# Designing a minibinder for a Lactobacillus plantarum transcription regulator

A lone tyrosine is the only aromatic residue in a mostly helical site on our target, a transcription regulator from Lactobacillus plantarum JDM1. It shares the surface with valines, alanines and several polar or charged side chains.

Target sequence: MTKVKWYAGGQERAQVAVGLLVELVKNLIAPNERPLQELLAKYYQELVAQKSGSNLYVFDRMELAVSQCMRTNGIVLNEENRQRMTDLLALSHVYYGR

Starting binder, 70 residues: PPPPEPSPELVEAMARLLLFGAAYRRGEVPAPTEAQRAEFRRILAEARRHGVPMGDGFQDFMREVLERAR

Here is the predicted structure of the unmutated complex.
């Protein structure tokens, strides 16, 4: 059964990630969240630019950068954004196609 | 058909547009001028022509910014 129009694996992961990144950038409204917002917009740009090939390094770099950014700027996400961030970062650990 | 790859400039413009909308929502920038809105519409139209993934939230967000949603 082919319920997904996207190719399995990295492209489907990237599509989910793009949606979550947009929602996070859209909803990170506190002033101390701006560095995180800019960081996430950068990863949005990287994921959108990658048409083929592996995007695993993007997710690994993003997880580390986000963690550092949040610690450095004292960012505590509200419940909705925390869930979005959890879903986003969990994508680095999901096995697609297996 | 051969998939058009978005230019690096287009992808960067999309990210900056997203950040502009966020800054506008925070009250850090004024509402976009007519010239800015025209440029943003051109960027969005180009992205649609090239099939750049935007997500439903992006398009709704930009509609709010561009039309100064009532």
């Amino acid at each position: 059964m082919t319920k997904v129009k996207w190719y399995a694996g990295g492209q489907e992961r990237a599509q989910v990630a793009v949606g979550l990144l947009v929602e996070l950038v859209k909803n990170l409204i506190a002033p101390n969240e701006r560095p995180l917002q800019e960081l996430l917009a950068k990863y949005y740009q990287e994921l959108v630019a990658q048409k083929s090939g592996s995007n695993l390094y993007v997710f690994d770099r993003m997880e580390l950068a986000v963690s550092q950014c949040m610690r450095t700027n004292g960012i505590v996400l509200n419940e909705e954004n925390r869930q979005r961030m959890t879903d986003l970062l969990a994508l680095s650990h999901v096995y697609y196609g297996r | 058909p051969p998939p058009p790859e978005p230019s690096p400039e287009l992808v960067e413009a999309m990210a900056r547009l997203l950040l502009f909308g966020a800054a506008y929502r925070r009250g850090e920038v004024p509402a976009p001028t007519e010239a800015q809105r025209a440029e943003f519409r051109r960027i969005l139209a180009e992205a649609r022509r090239h099939g750049v993934p935007m997500g439903d939230g992006f398009q709704d967000f930009m509609r709010e910014v561009l039309e100064r949603a009532r």

All structures and effects on binding described here come from computation rather than measurement. Each mutant is made from the running best, initially the starting binder, and compared with it. Target residues are always labelled as such; all others belong to the binder.

## A22I/E28D

Q: What follows from enlarging A22 in helix 1 and shortening loop residue E28?

A: The pair is predicted to diminish binding. I22 presses against target V25 and K26, and D28 keeps the salt bridge to target R34, but R25 loses its hydrogen bond to the backbone of target K26. The bulkier isoleucine may displace its neighbors.

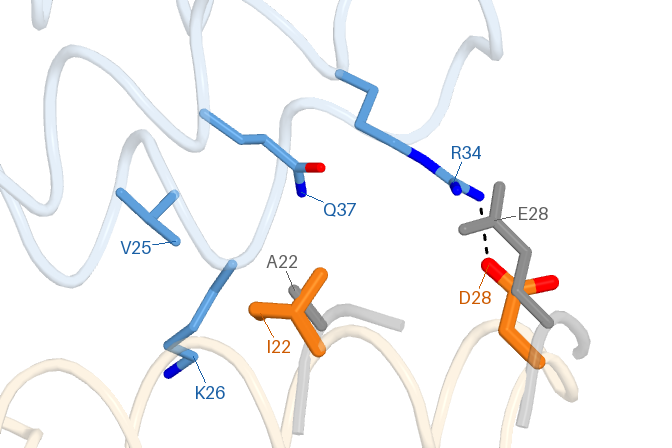
A22I/E28D beside target V25, K26, R34 and Q37, with old side chains gray, new ones orange and target residues blue. These views use one predicted model apiece and draw its polar contacts as dashes; the text follows the consensus of the predictions, so the two can differ.

## P4H/R25Y

Q: How does the binder respond to histidine in its opening loop and tyrosine in helix 1?

A: Predicted binding is essentially unchanged. Neither new residue holds a target contact. The R25 hydrogen bond disappears while the M54 backbone gains one to target Y44, perhaps in compensation.

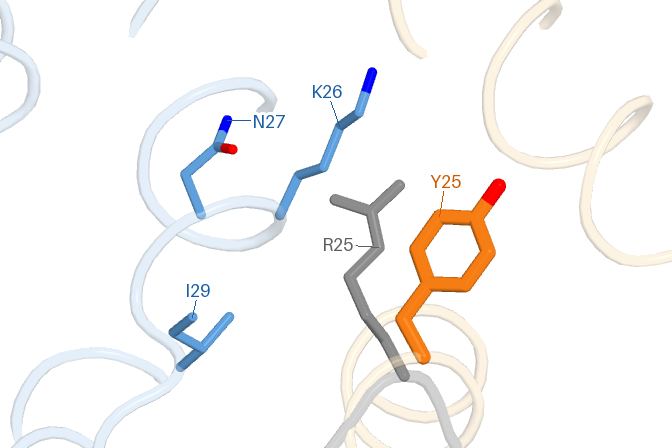
R25Y near target K26, N27 and I29.

## L18K

Q: What happens when lysine replaces L18 in helix 1?

A: This swap is computed to be strongly unfavorable. L18 rests against target V22 and V25, whereas the mutant cannot be placed reliably. Burying a charge against two valines is probably costly.

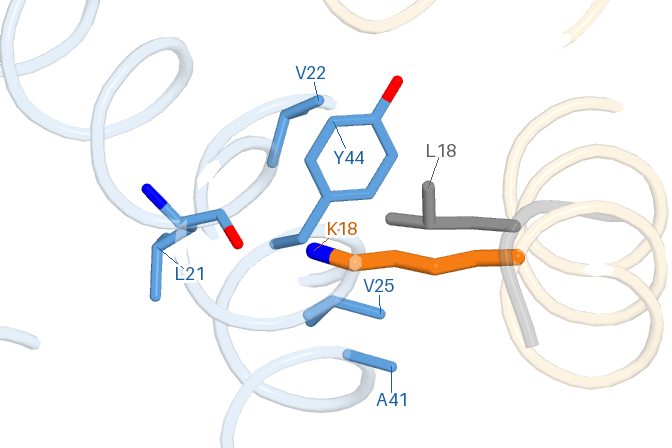
L18K laid onto the earlier pose, among target L21, V22, V25, A41 and Y44.

## L19A/G55F

Q: What comes of trimming L19 in helix 1 while adding a ring at loop position 55?

A: Together they are predicted to diminish binding sharply, and no dependable bound arrangement emerges. L19 normally lies across target Q37, E38 and A41, while G55 has no lasting contact. Lost packing or lost loop flexibility could be responsible.

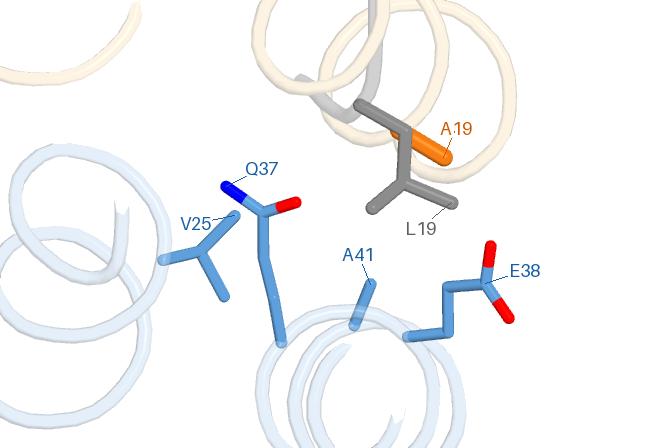
L19A with target V25, Q37, E38 and A41.

## L18H

Q: How does histidine fare at position 18?

A: It is computed to be highly unfavorable, leaving the binder's placement uncertain. Like lysine, this polar ring seems a poor substitute for leucine against target V22 and V25.

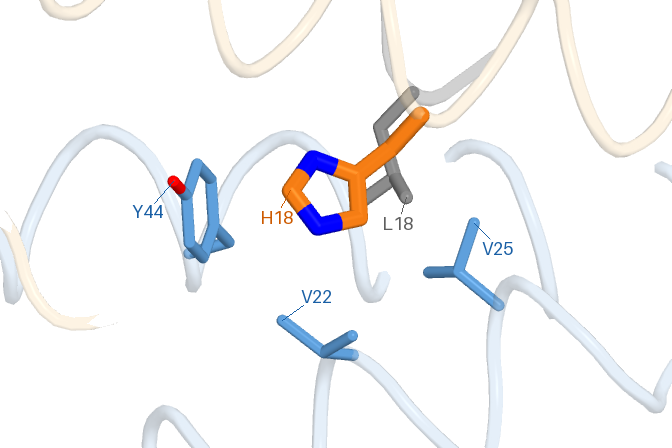
L18H beside target V22, V25 and Y44.

## L19A/R25K

Q: What if alanine at 19 comes with lysine at 25?

A: The combination is predicted to diminish binding greatly. A19 lets go of target Q37, E38 and A41, and K25 only brushes the surface. New contacts from A15 to target Q45 and P53 to target V18 do not compensate. Both L19A mutants fare badly, which casts suspicion on that swap without isolating it.

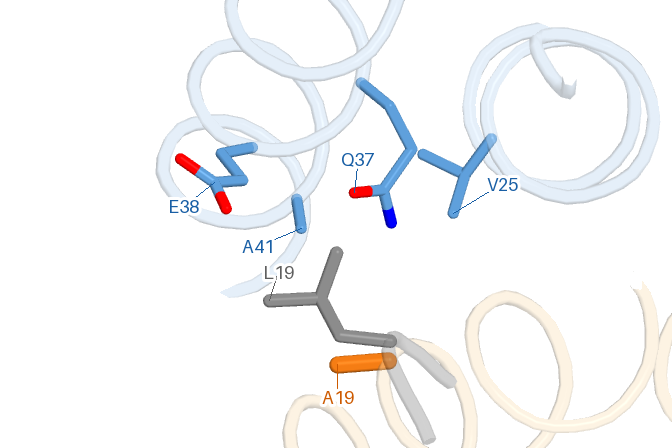
L19A facing target V25, Q37, E38 and A41.

## A22E

Q: What does glutamate do at position 22 of helix 1?

A: The computed effect is very unfavorable, with no trustworthy pose. A22 sits just within reach of target V25 and Q37, a space that may be too tight or too nonpolar for a carboxylate.

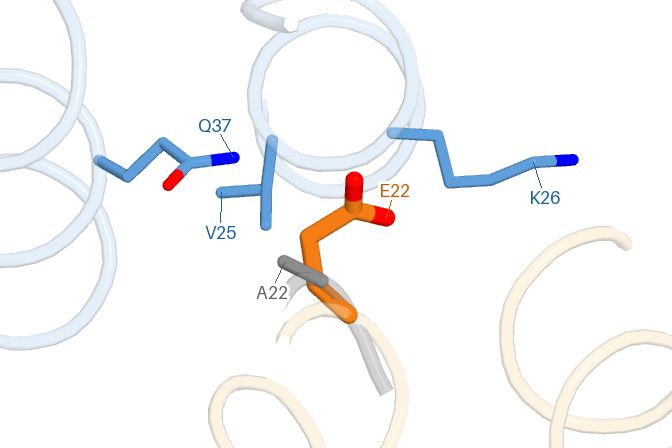
A22E near target V25, K26 and Q37.

## E12D

Q: Does shortening E12 in helix 1 matter?

A: Modelled binding stays about level. Either acid merely grazes target Q45, and added packing of A15 against that glutamine brings no clear benefit.

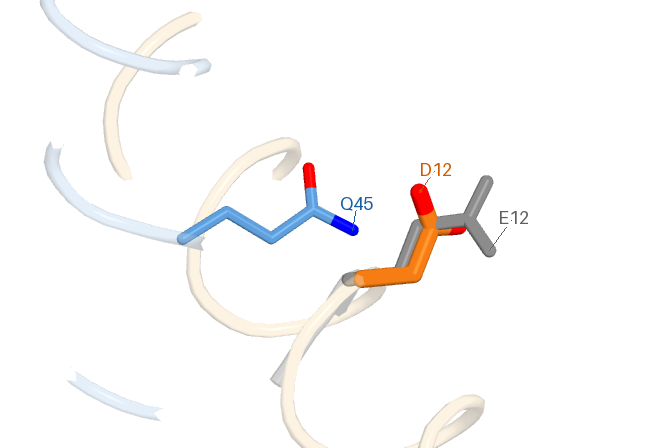
E12D beside target Q45.

## R26A/V52F

Q: What results from trimming R26 in helix 1 and enlarging loop residue V52?

A: The pair is computed to be neutral. Alanine gives up packing with target I29 and a hydrogen bond to target Q37, but removes a positive charge near target R34. F52 settles against target V48, so gains and losses may cancel.

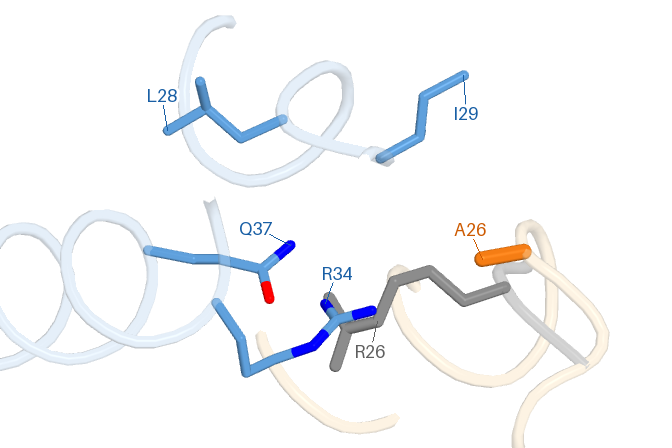
R26A with target L28, I29, R34 and Q37.

## A15L/E28D

Q: How does leucine at 15 in helix 1 combine with aspartate at 28?

A: Predicted binding hardly moves. L15 covers target A41 and Q45, and D28 retains the salt bridge. However, L18 leaves target V22 and L19 leaves target Q37 and E38, suggesting that the bulk only redistributes packing.

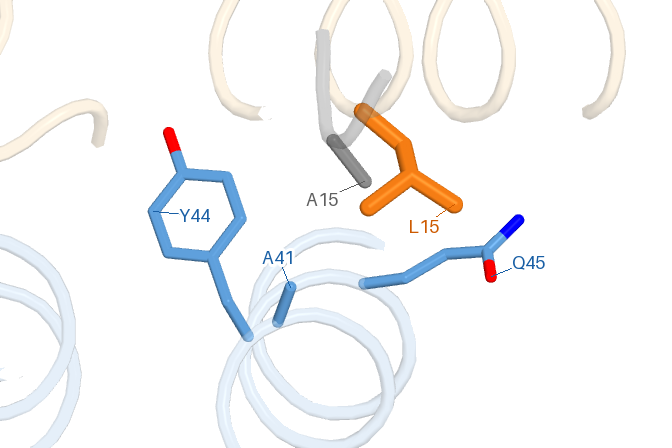
A15L against target A41, Y44 and Q45.

## E12N/L19P

Q: What do asparagine at 12 and proline at 19 do in helix 1?

A: They leave predicted binding much the same. N12 forms a hydrogen bond to target Q45, and M14 gains contact with target Y44 and V48. Proline often strains helices, but P19 keeps hold of target A41, unlike A19, which may help explain the tolerance.

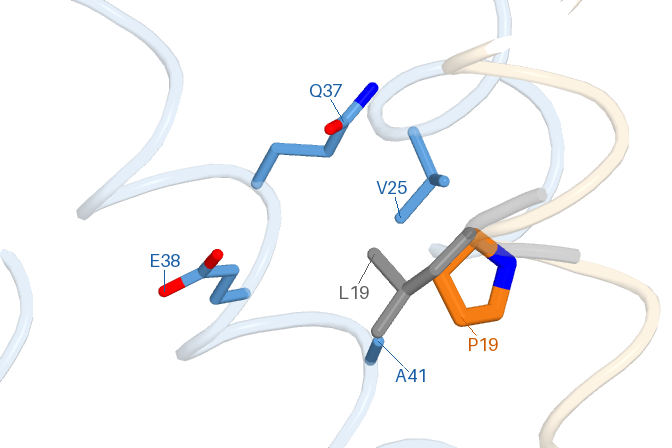
L19P near target V25, Q37, E38 and A41.

## F61P

Q: What about proline at position 61 of helix 3?

A: The swap is predicted to diminish binding, so the starting binder remains the running best. Both residues lie against target K26, so contacts alone do not explain this. Helix strain or the missing ring might.

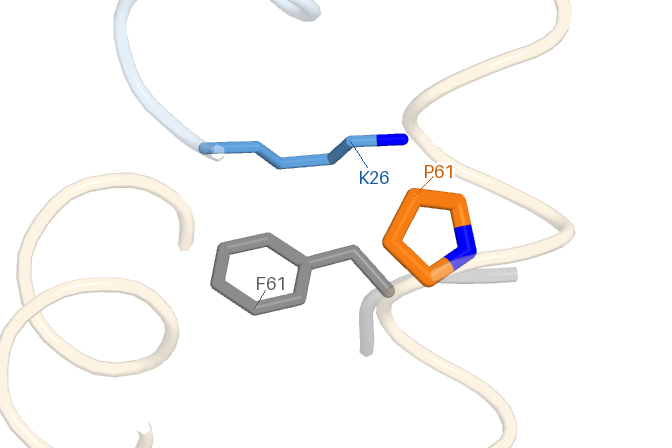
F61P beside target K26.

## V11Y/R25D

Q: What happens with tyrosine at 11 and aspartate at 25, toward opposite ends of helix 1?

A: This mutant is predicted to boost binding and becomes the running best. Y11 keeps valine's contacts with target V48 and A49, though not target Q45, while D25 has no stable partner. M14 and the M54 backbone engage target Y44, and A15 meets target A41. The binder may sit better overall, but neither swap can be credited alone.

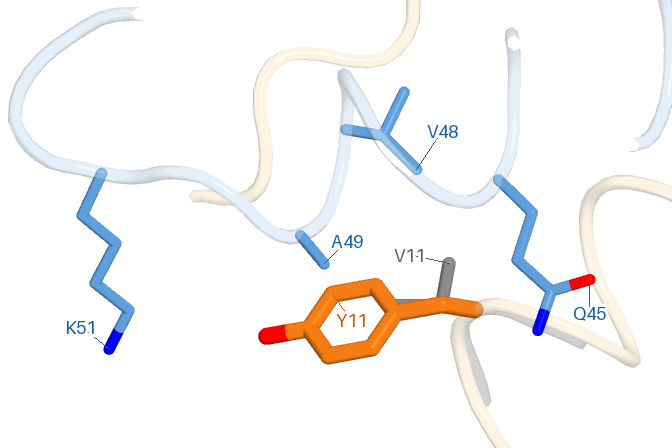
V11Y with target Q45, V48, A49 and K51.

## A15L/E28R

Q: How does leucine at 15 fare alongside a charge reversal at 28?

A: The pair is computed to be unfavorable. R28 replaces the salt bridge to target R34 with a probably repulsive pairing. L15 reaches target A41, K42 and Q45, but L19 again loses target Q37 and E38, and E12 loses target Q45.

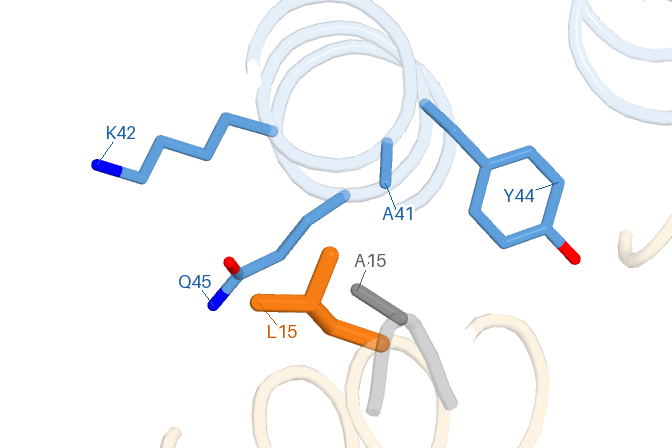
A15L among target A41, K42, Y44 and Q45.

## P6E/R26D

Q: What do acids at loop position 6 and helix position 26 bring?

A: They are predicted to diminish binding. Position 6 makes no regular contact either way. D26 still meets target I29 but loses arginine's packing with target R34 and hydrogen bond to target Q37. Since alanine at 26 is tolerated in an earlier pair, the cause is unclear.

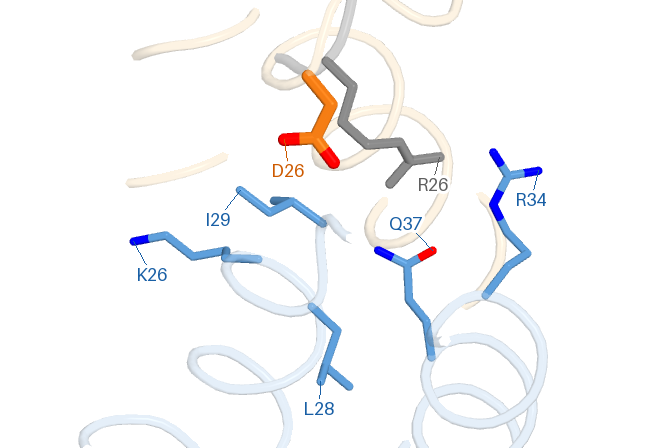
R26D near target K26, L28, I29, R34 and Q37.

## L18F/L19D

Q: What if the adjacent leucines become phenylalanine and aspartate?

A: The result is computed to be severely unfavorable, and no convincing complex forms. F18 may crowd target V22, V25 and Y44, while D19 would bring negative charge toward target E38.

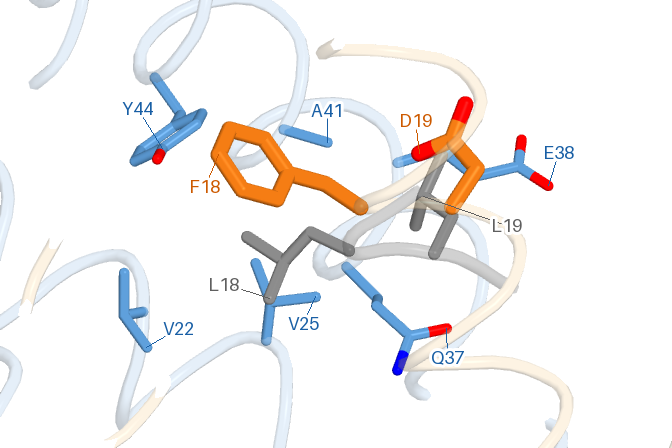
L18F/L19D laid onto the earlier pose, with target V22, V25, Q37, E38, A41 and Y44.

## E28A/E34A

Q: What follows when alanines replace E28 in the loop and E34 in helix 2?

A: The swaps are computed to be favorable and join the running best. Contacts offer no clear reason: the salt bridge to target R34 vanishes, R26 leaves target I29, and binder position 34 has no persistent contact. A15 shifts from target A41 to target Q45.

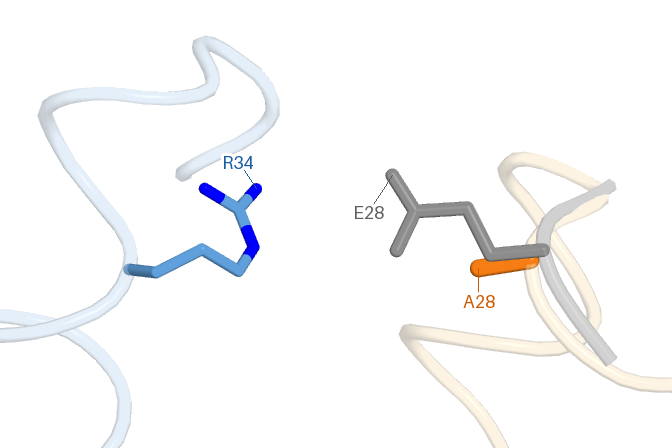
E28A beside target R34.

## G57A

Q: What does one added methyl group do at position 57 of helix 3?

A: It is predicted to boost binding and is carried forward. Glycine scarcely reaches target V22, whereas alanine nestles against it and may also steady the helix. The P53 backbone gains a hydrogen bond to target Q15, while A15 releases target Q45.

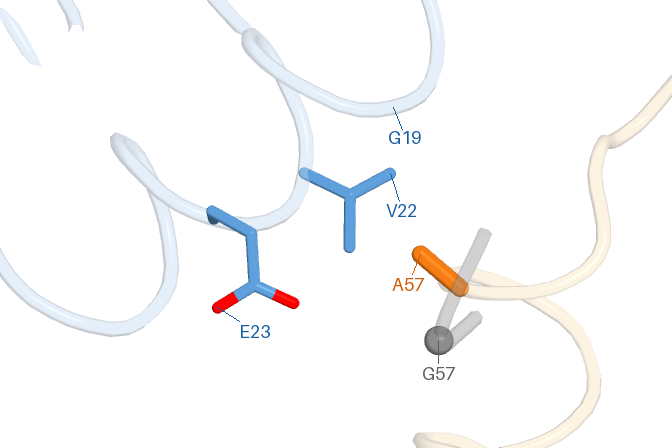
G57A with target G19, V22 and E23.

## F58M/F61S

Q: How do methionine and serine compare with two phenylalanines in helix 3?

A: They are predicted to diminish binding steeply. The rings lie against target Y44 and K26, respectively, which their replacements only skim. E12, M14 and L19 also lose contacts, suggesting that the rings help support the wider interface.

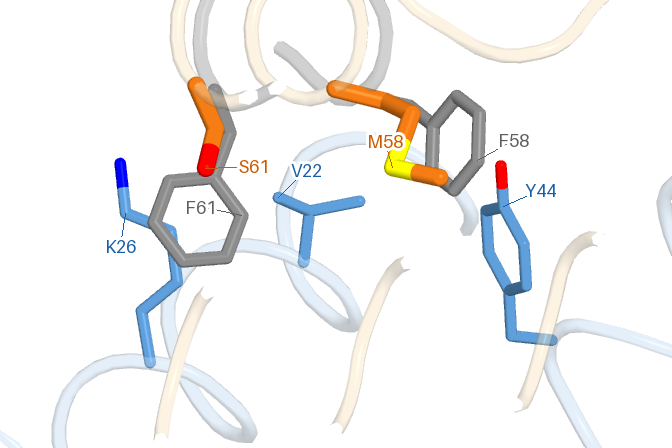
F58M/F61S near target V22, K26 and Y44.

## The final design

The overall best carries V11Y/R25D/E28A/E34A/G57A. Together these swaps are predicted to boost binding greatly over the start, with a confidently modelled interface.

Final sequence: PPPPEPSPELYEAMARLLLFGAAYDRGAVPAPTAAQRAEFRRILAEARRHGVPMGDAFQDFMREVLERAR

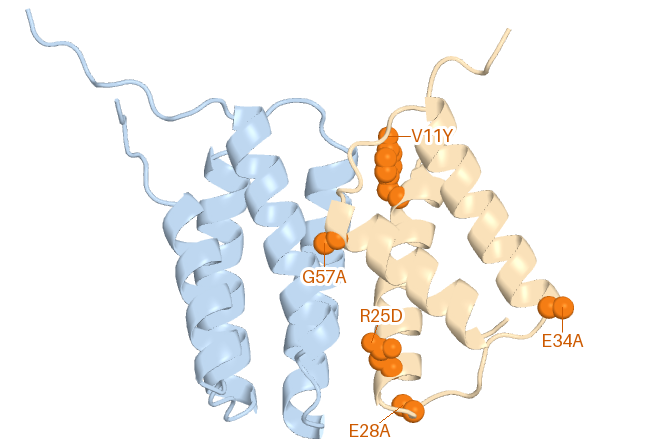
The final complex, with the target pale blue, the binder pale orange and side chains that differ from the start as orange spheres.

## What this target wants

The predictions favor a nonpolar core: leucine at 18 against target V22, V25 and Y44, and leucine at 19 across target Q37, E38 and A41. Alanine suits the close approaches at 22 and 57, and phenylalanine suits 58 and 61. M14 and the M54 backbone also engage target Y44, while tyrosine at 11 fits against target V48 and A49.

They disfavor polar or charged residues at 18 and larger ones at 22, as well as proline at 61 or losing both helix 3 rings. Paired swaps also caution against alanine or aspartate at 19 and arginine at 28. The hydrogen bond from 25 and salt bridge from 28 appear dispensable, so well-fitted packing comes first.